# Fitting a helical minibinder to a CHY-type domain

A surface that mixes aromatic rings, small hydrophobic patches, exposed backbone and scattered charges poses an awkward problem. A binder has to cover the greasy parts without stranding polar groups away from water. This site on a CHY-type domain-containing protein from Lactobacillales presented that mixture to a 71-residue minibinder.

Target sequence: MQEAREIRGLDLDREGRCRHYHLPVDVLALYCATCQAYYACYQCHAALADHDFTLIQKDQKGALLCGVCRTSFDQETYRALGHCPRCQAAFNPACQRHAGLYFASEKEKNHNGGVRFNER

Starting binder: SRELRRIVREILRLAERSERDARRFVRRIAEELEAREIRRVFRMLRRAQRRSGSRRMRRVLEAVMVELPPK

Predicted starting complex, target first:
């Protein structure tokens, strides 16, 4: 296990719940590759960063962080389990329903491996 | 898009009158939006919040934005 990893956000508690999402299960943090940092949620990122959250690519390792035990893991593990692979802390199931807020889709390939740019 | 701008205008209209109605509308519409659209709605609401001169409106818009996923 690495040393405890920092989570960025507003009004954080010890387990990474933030001003925006405060349920007991809101303990998952997500890595923005542009910032090279974990954020409690995309709204925390918007408040603290000068760019849109950089979506997590399929092959990106360690992009999820459990706020309870500070273990990092991959999106494949997250999608399979829905809880921390080490400490079994449950994560908010709504995050999987809205995974596109944080994860690049396979059909959204781009030239740099990031999110495809579609106008709506 | 024009549709997302209409949705945001409706949210702002409801927020002026009733925080509860604005939050309810956001919860409902979020179920119909894709992640890209949710991100865009969030950005438009945050911009409107930043430009608001009303402390009340800034507080209401904060409450409205947290109704967007992941909840």
């Amino acid at each position: 296990m690495q040393e405890a990893r920092e989570i960025r956000g507003l009004d954080l508690d010890r387990e990474g719940r933030c001003r925006h999402y405060h349920l007991p299960v809101d303990v998952l943090a997500l890595y923005c590759a542009t910032c090279q940092a974990y954020y409690a949620c995309y709204q925390c990122h918007a408040a603290l960063a000068d760019h849109d959250f950089t979506l997590i690519q399929k092959d990106q390792k360690g992009a999820l962080l459990c706020g309870v035990c500070r273990t990092s893991f991959d999106q494949e593990t997250y999608r399979a389990l829905g809880h921390c692979p080490r400490c079994q802390a449950a994560f908010n199931p709504a995050c999987q329903r809205h995974a596109g807020l944080y994860f690049a889709s396979e059909k959204e390939k781009n030239h740099n491996g990031g999110v495809r740019f579609n106008e709506r | 898009s024009r549709e997302l701008r209409r949705i945001v205008r409706e949210i702002l209209r409801l927020a002026e009158r009733s925080e509860r109605d604005a939050r309810r509308f956001v919860r409902r519409i979020a179920e119909e939006l894709e992640a890209r659209e949710i991100r865009r709605v969030f950005r438009m609401l945050r911009r409107a919040q930043r430009r608001s001169g009303s402390r009340r409106m800034r507080r209401v818009l904060e409450a409205v934005m947290v109704e967007l996923p992941p909840k």

All structures and binding effects described here were computed, and none was measured. Each variant was made from the running best, initially the starting binder, and compared with it.

## V66A

There was reason to expect that V66A made binding neither stronger nor weaker. In the binder's fourth helix, Val66 rested against target His20, and the smaller alanine kept that contact. The mutation was not carried forward.

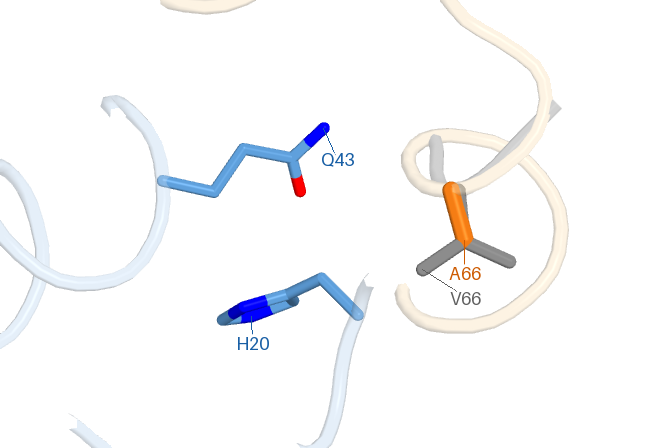
V66A beside target His20 and Gln43, with the old side chain gray, the new one orange and target residues blue. Each close-up shows one of several predicted models, with close polar atoms joined by dashes; the text goes by what most predictions agree on, which may be fewer bonds.

## E34Y+L68M

The computed verdict on E34Y+L68M was reduced binding. Binder Glu34, in a loop, had no lasting target contact, while Leu68 in helix 4 hydrogen-bonded through its backbone to target Tyr21. The variant could not be placed reliably on the target, and the old contacts did not explain the loss.

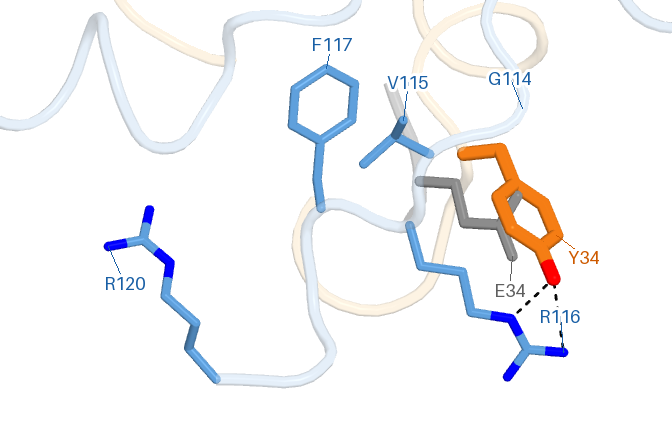
E34Y with target Val115, Arg116, Phe117 and Arg120.

## F42N

F42N came out with a predicted loss in affinity. In binder helix 3, Phe42 had nestled against target Tyr42, Gln43 and Ala46. No dependable binding arrangement emerged with asparagine, which was probably too small and polar to replace the ring.

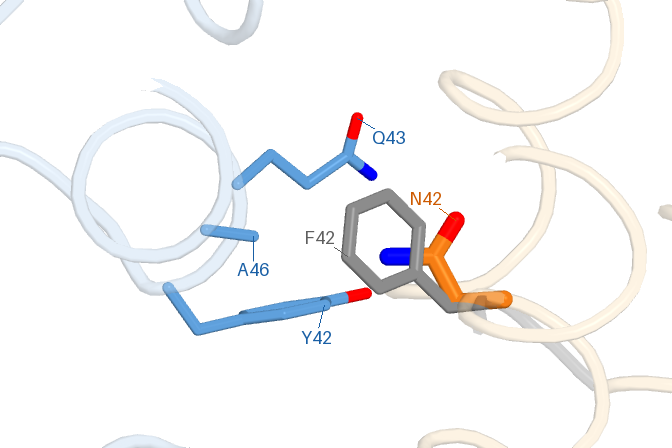
F42N laid onto the earlier design's pose, with target Tyr42, Gln43 and Ala46.

## R36S

With R36S in place, the modelled binder appeared to match the running best. Arg36 in binder helix 3 had formed a salt bridge with target Glu108, which serine only grazed. That charge pair seemed dispensable, but the mutation was not kept.

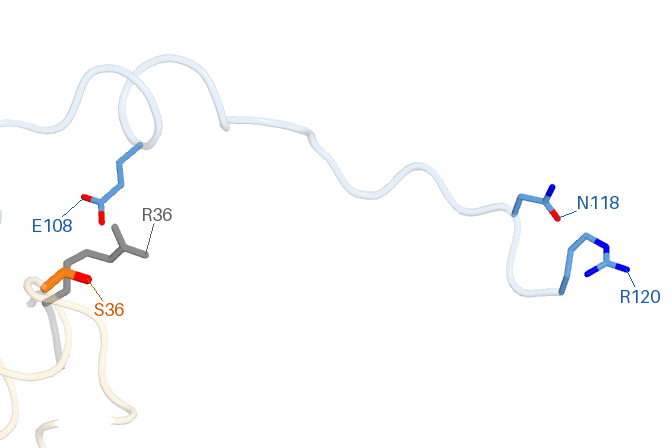
R36S with target Glu108, Asn118 and Arg120.

## A35I

With A35I present, the binder's hold on the target was expected to loosen. Ala35 in binder helix 3 had fitted against target Gly100 and Leu101. The variant had no clear bound position, suggesting too little room there for a bulky, branched side chain.

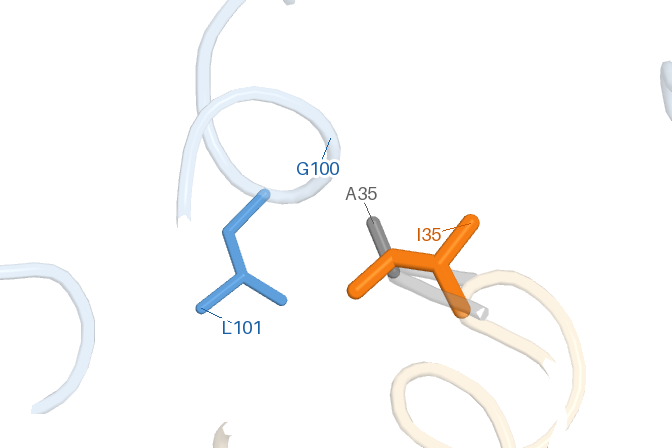
A35I with target Gly100 and Leu101.

## M65Q+V66S

M65Q+V66S, compared with the running best, was predicted to reduce affinity. In binder helix 4, Met65 had made a backbone hydrogen bond to target Gln43, and Val66 had leaned on target His20. The variant's placement was uncertain. Making this stretch more polar may have hurt, though neither mutation was isolated.

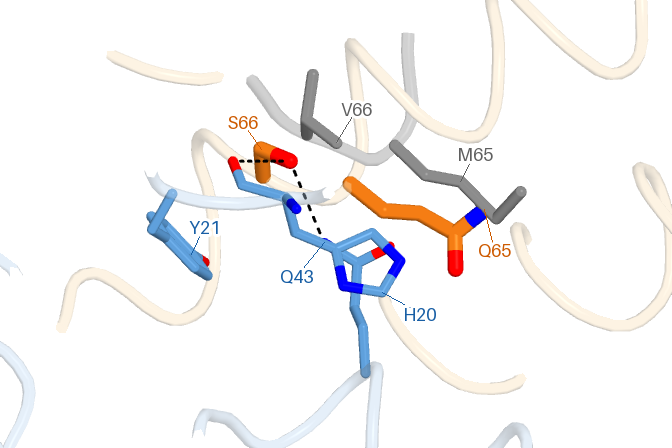
M65Q+V66S with target His20, Tyr21 and Gln43.

## R36Y

There was reason to expect that R36Y left binding about the same. Tyrosine gave up the salt bridge to target Glu108 and found no stable partner. Binder Arg46 meanwhile traded its hydrogen bond to the target's Ala46 backbone for contact with Ala47. Position 36 again looked tolerant, and the starting binder remained the running best.

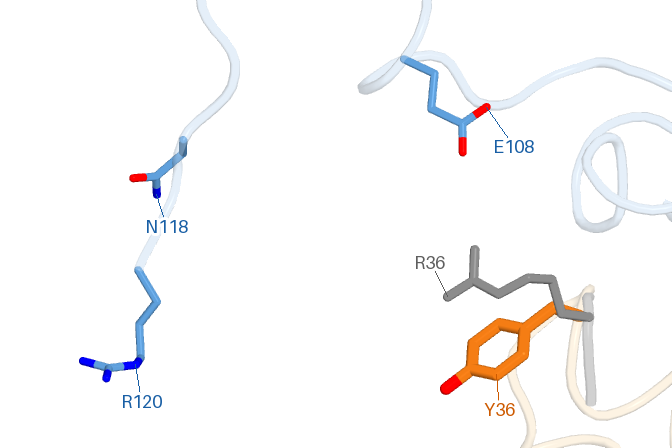
R36Y with target Glu108, Asn118 and Arg120.

## F42M

The predicted verdict on F42M was weaker binding. The binder ring's fit against target Tyr42, Gln43 and Ala46 gave way to an unresolved complex. Since methionine is hydrophobic too, greasiness alone seemed insufficient, and the ring's flat, rigid shape may have mattered.

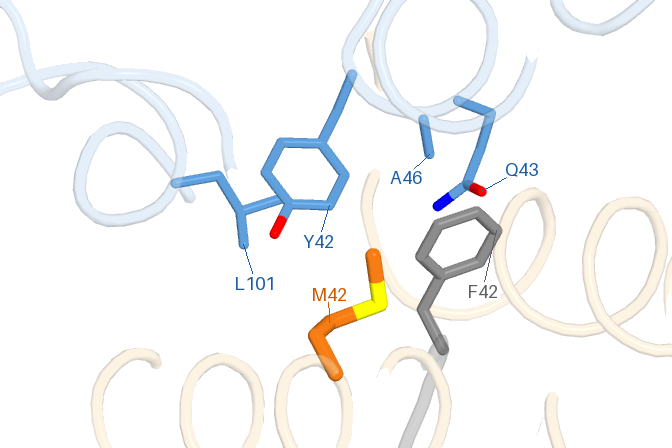
F42M with target Tyr42, Gln43, Ala46 and Leu101.

## S1Y+F42L

Modelled against the target, S1Y+F42L lost affinity. Binder Ser1, at the chain's tip, had no regular partner, whereas Phe42 had covered target Tyr42, Gln43 and Ala46. No convincing complex emerged. Losing the ring would fit the earlier results, but S1Y could also have contributed.

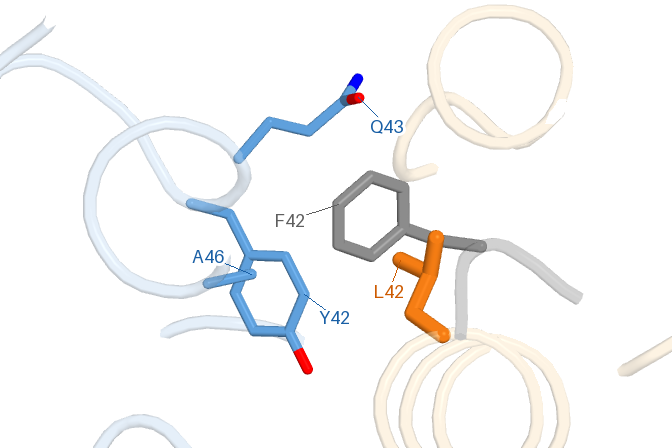
F42L with target Tyr42, Gln43 and Ala46.

## V66P

With V66P in place, the binder was predicted to underperform the running best. Valine and alanine had both reached target His20, but the proline variant could not be positioned with confidence. Proline lacks the backbone amide hydrogen that a helix relies on, so it may have distorted helix 4.

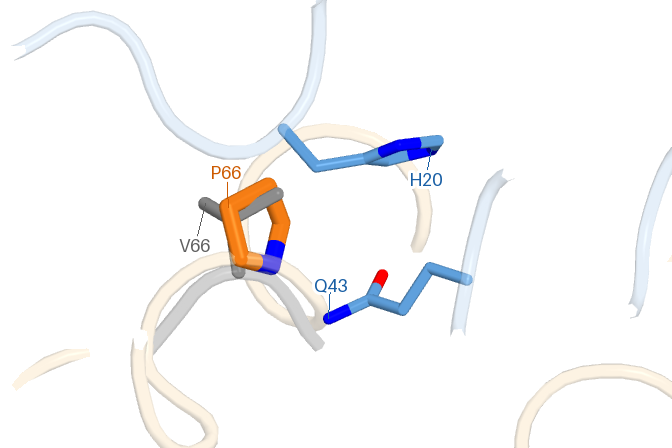
V66P with target His20 and Gln43.

## P69M

P69M was expected to tighten the binder's hold. At the end of binder helix 4, Pro69 had touched target His98 and made backbone hydrogen bonds to target Tyr21 and Tyr42. Methionine kept the Tyr21 bond and settled against target Tyr42 and Leu101, a hydrophobic patch that its longer side chain plausibly filled better.

Elsewhere, binder Arg39 gained contact with target Tyr42 and a salt bridge to Glu108, while binder Glu62 paired with target Arg19. Binder Ala35 lost contact with target Leu101, and the backbones of binder Met65 and Leu68 lost their bonds to target Gln43 and Tyr21, respectively. The benefit may thus have reflected a wider adjustment. This variant became the running best.

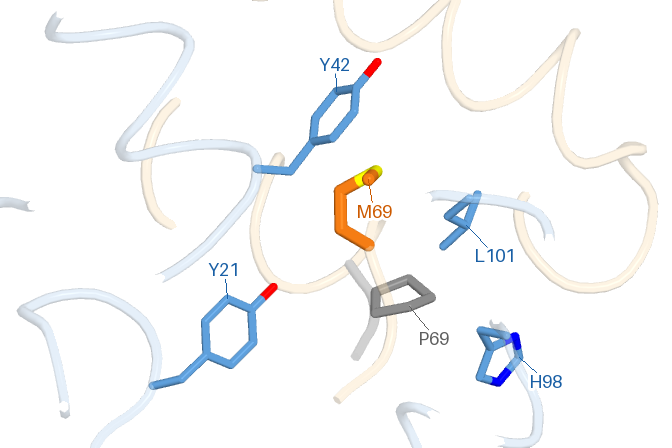
P69M with target Tyr21, Tyr42, His98 and Leu101.

## R36S on the P69M background

R36S, compared with the new running best, was predicted to preserve affinity. Binder Arg36 now only brushed target Lys107, Glu108 and Glu119, and serine retained a faint contact with Glu108. There was apparently little to lose or gain, and arginine stayed.

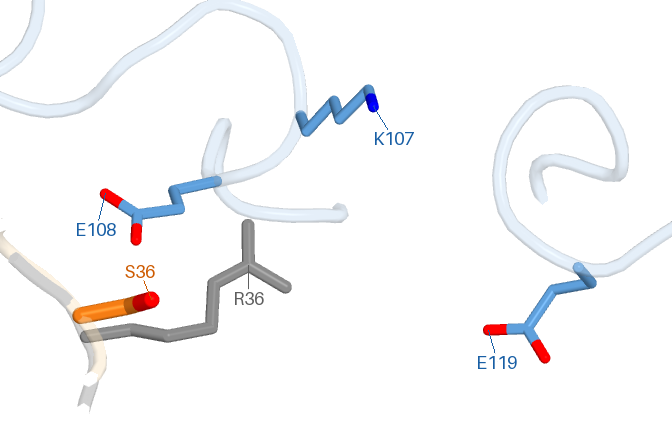
R36S with target Lys107, Glu108 and Glu119.

## V66A+P70G

There was reason to expect that V66A+P70G made binding much stronger. Binder Val66 had lain against target His20 and Tyr21, and Pro70, in the binder's tail, against target His98. Both new residues hydrogen-bonded through their backbones to Tyr21, and Ala66 also sat against it. Binder Arg39 gained a hydrogen bond to the target's Leu101 backbone, and the binder's Glu62 backbone bonded to target Gln43. Binder Met69 lost its Tyr21 bond, and binder Arg43 lost packing against target Asp52 but kept their salt bridge.

A smaller side chain and a more flexible tail may have let the backbone settle around Tyr21. V66A alone had been neutral, but that was before P69M, so neither mutation could take sole credit. Both were carried forward.

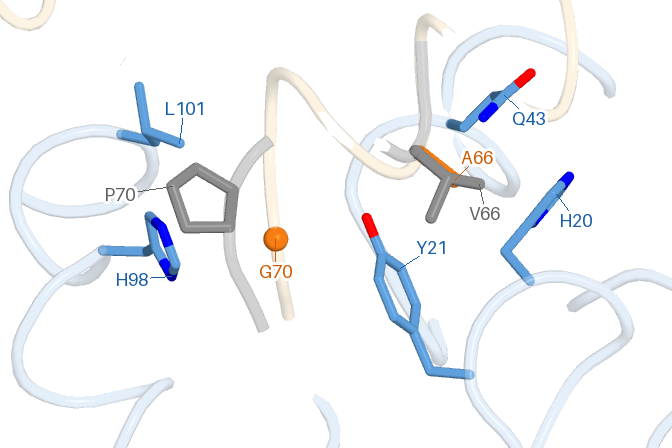
V66A+P70G with target His20, Tyr21, Gln43, His98 and Leu101.

## R46F+Q49M

The computed verdict on R46F+Q49M was essentially unchanged binding. In binder helix 3, Arg46 had touched target Ala46 and hydrogen-bonded to its backbone. Phenylalanine lost the bond but covered target Ala46 and Ala47, perhaps an even trade. Binder Gln49 had no steady partner, and methionine only skimmed target Gln43. Neither mutation was kept.

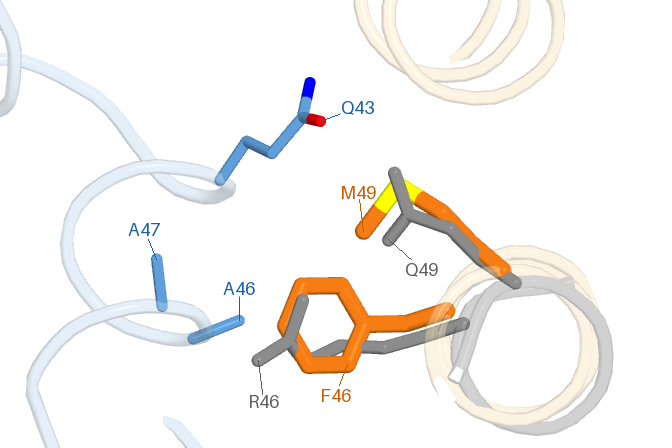
R46F+Q49M with target Gln43, Ala46 and Ala47.

## A66Y+G70V

A66Y+G70V came out with a large predicted loss in affinity. Binder Ala66 and Gly70 had both offered their backbones to target Tyr21, and the variant had no trustworthy placement. Added bulk at either position, or both, probably obstructed that close approach.

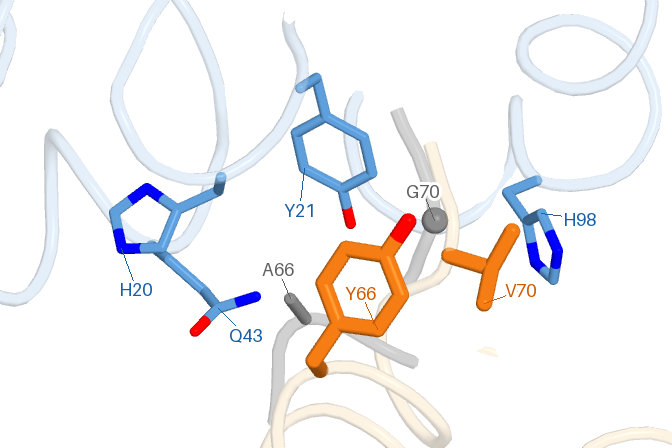
A66Y+G70V with target His20, Tyr21, Gln43 and His98.

## R46F+E62D

With R46F+E62D in place, the modelled binder appeared to underperform the running best. Binder Phe46 again covered target Ala46 and Ala47 in place of arginine's hydrogen bond. In helix 4, binder Glu62 had formed a salt bridge with target Arg19 and had both touched and hydrogen-bonded to target His20. Aspartate lost these contacts and bonded only to target Gln43.

The binder's Ala66 backbone also gained a bond to Gln43, while binder Arg39 lost its bond to target Leu101. Because R46F had been tolerated alongside Q49M, aspartate's shorter reach was the likelier cause, though it was not tested alone.

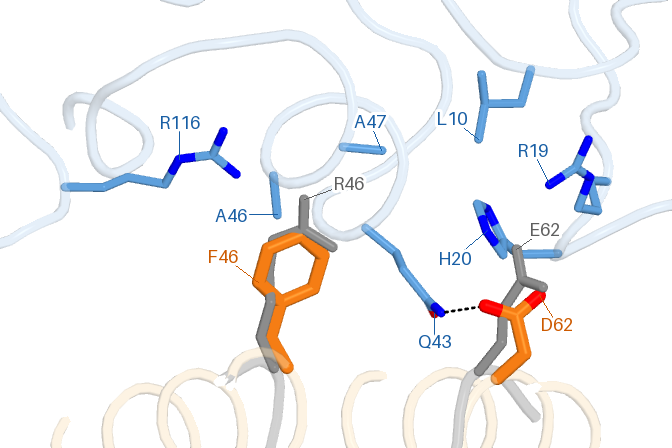
R46F+E62D with target Arg19, His20, Gln43, Ala46 and Ala47.

## R43K+M69R

With R43K+M69R present, the binder's hold was expected to loosen sharply. Arg43 in binder helix 3 had paired with target Asp52, and binder Met69 had rested on target Tyr42 and Leu101. No reliable complex emerged. Lysine preserved the charge at 43, so a new charge on the hydrophobic patch was the more plausible problem, but the two effects were not separated.

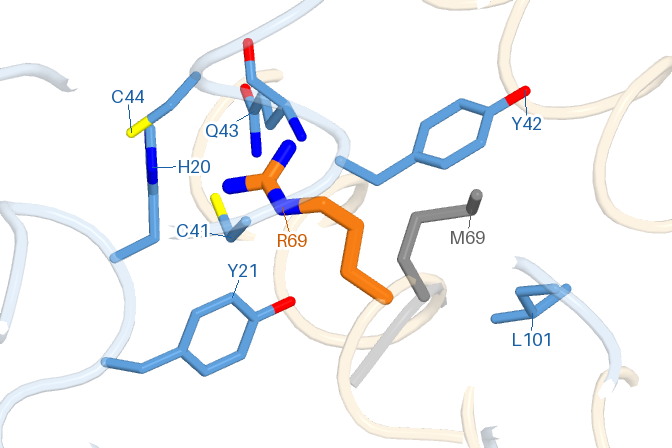
M69R laid onto the earlier design's pose, with target Tyr21, Tyr42 and Leu101.

## F42L+R43M

F42L+R43M, compared with the running best, was predicted to reduce affinity greatly. It removed both the binder's ring over target Tyr42, Gln43 and Ala46 and the charge that paired with target Asp52. The bound arrangement became uncertain, and either loss could have contributed.

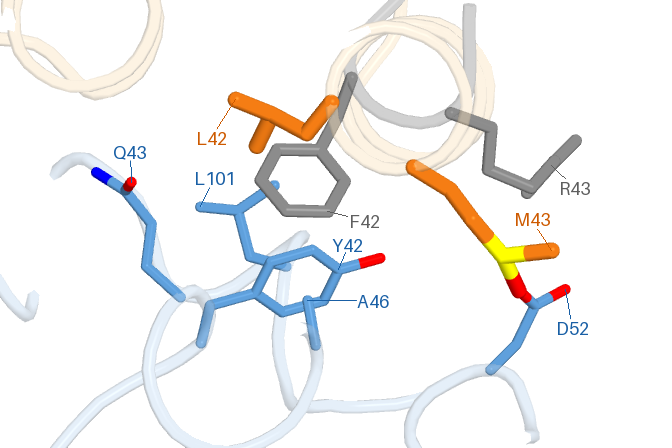
F42L+R43M with target Tyr42, Gln43, Ala46 and Asp52.

## V66A+P69M+P70G

The overall best design carried V66A+P69M+P70G. It was predicted to bind far better than the starting binder, and its interface was modelled with confidence.

Final binder: SRELRRIVREILRLAERSERDARRFVRRIAEELEAREIRRVFRMLRRAQRRSGSRRMRRVLEAVMAELMGK

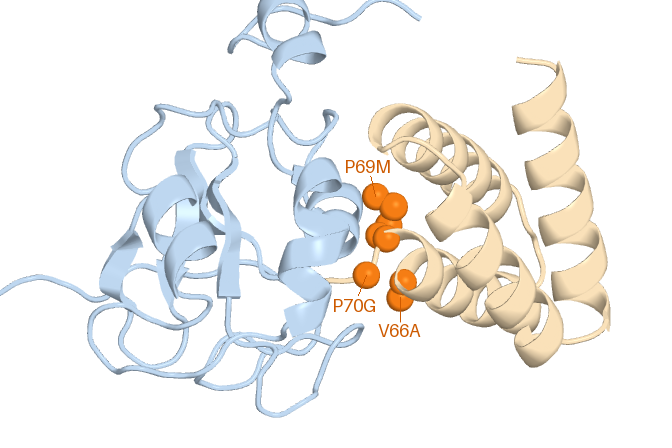
The final complex, with the target pale blue, the binder pale orange and the side chains changed by V66A+P69M+P70G as orange spheres.

## What this target wants from a binder

On binder helix 3, the predictions favored a small residue at 35 against target Gly100 and Leu101, and phenylalanine at 42 against target Tyr42, Gln43 and Ala46. Binder Arg43 supplied a positive partner for target Asp52. Binder Ile38 touched target Leu101, and binder Arg39 reached target Glu108 and the Gly100 and Leu101 backbone, although neither binder residue was varied. Positions 36, 46 and 49 appeared more forgiving.

On helix 4 and the tail, they favored a long acidic side chain at 62 for target Arg19 and His20, a flexible hydrophobic one at 69 for target Tyr42 and Leu101, and small residues at 66 and 70 whose backbones could meet target Tyr21. Binder Lys71, also never varied, hydrogen-bonded to the target backbone at Asp26, Leu28 and Ala40.

The predictions argued against replacing the ring at 42, adding bulk at 35 or putting proline at 66. On the less direct evidence of paired mutations, they also discouraged shortening 62, making 65 and 66 polar, charging 69, or enlarging 66 and 70.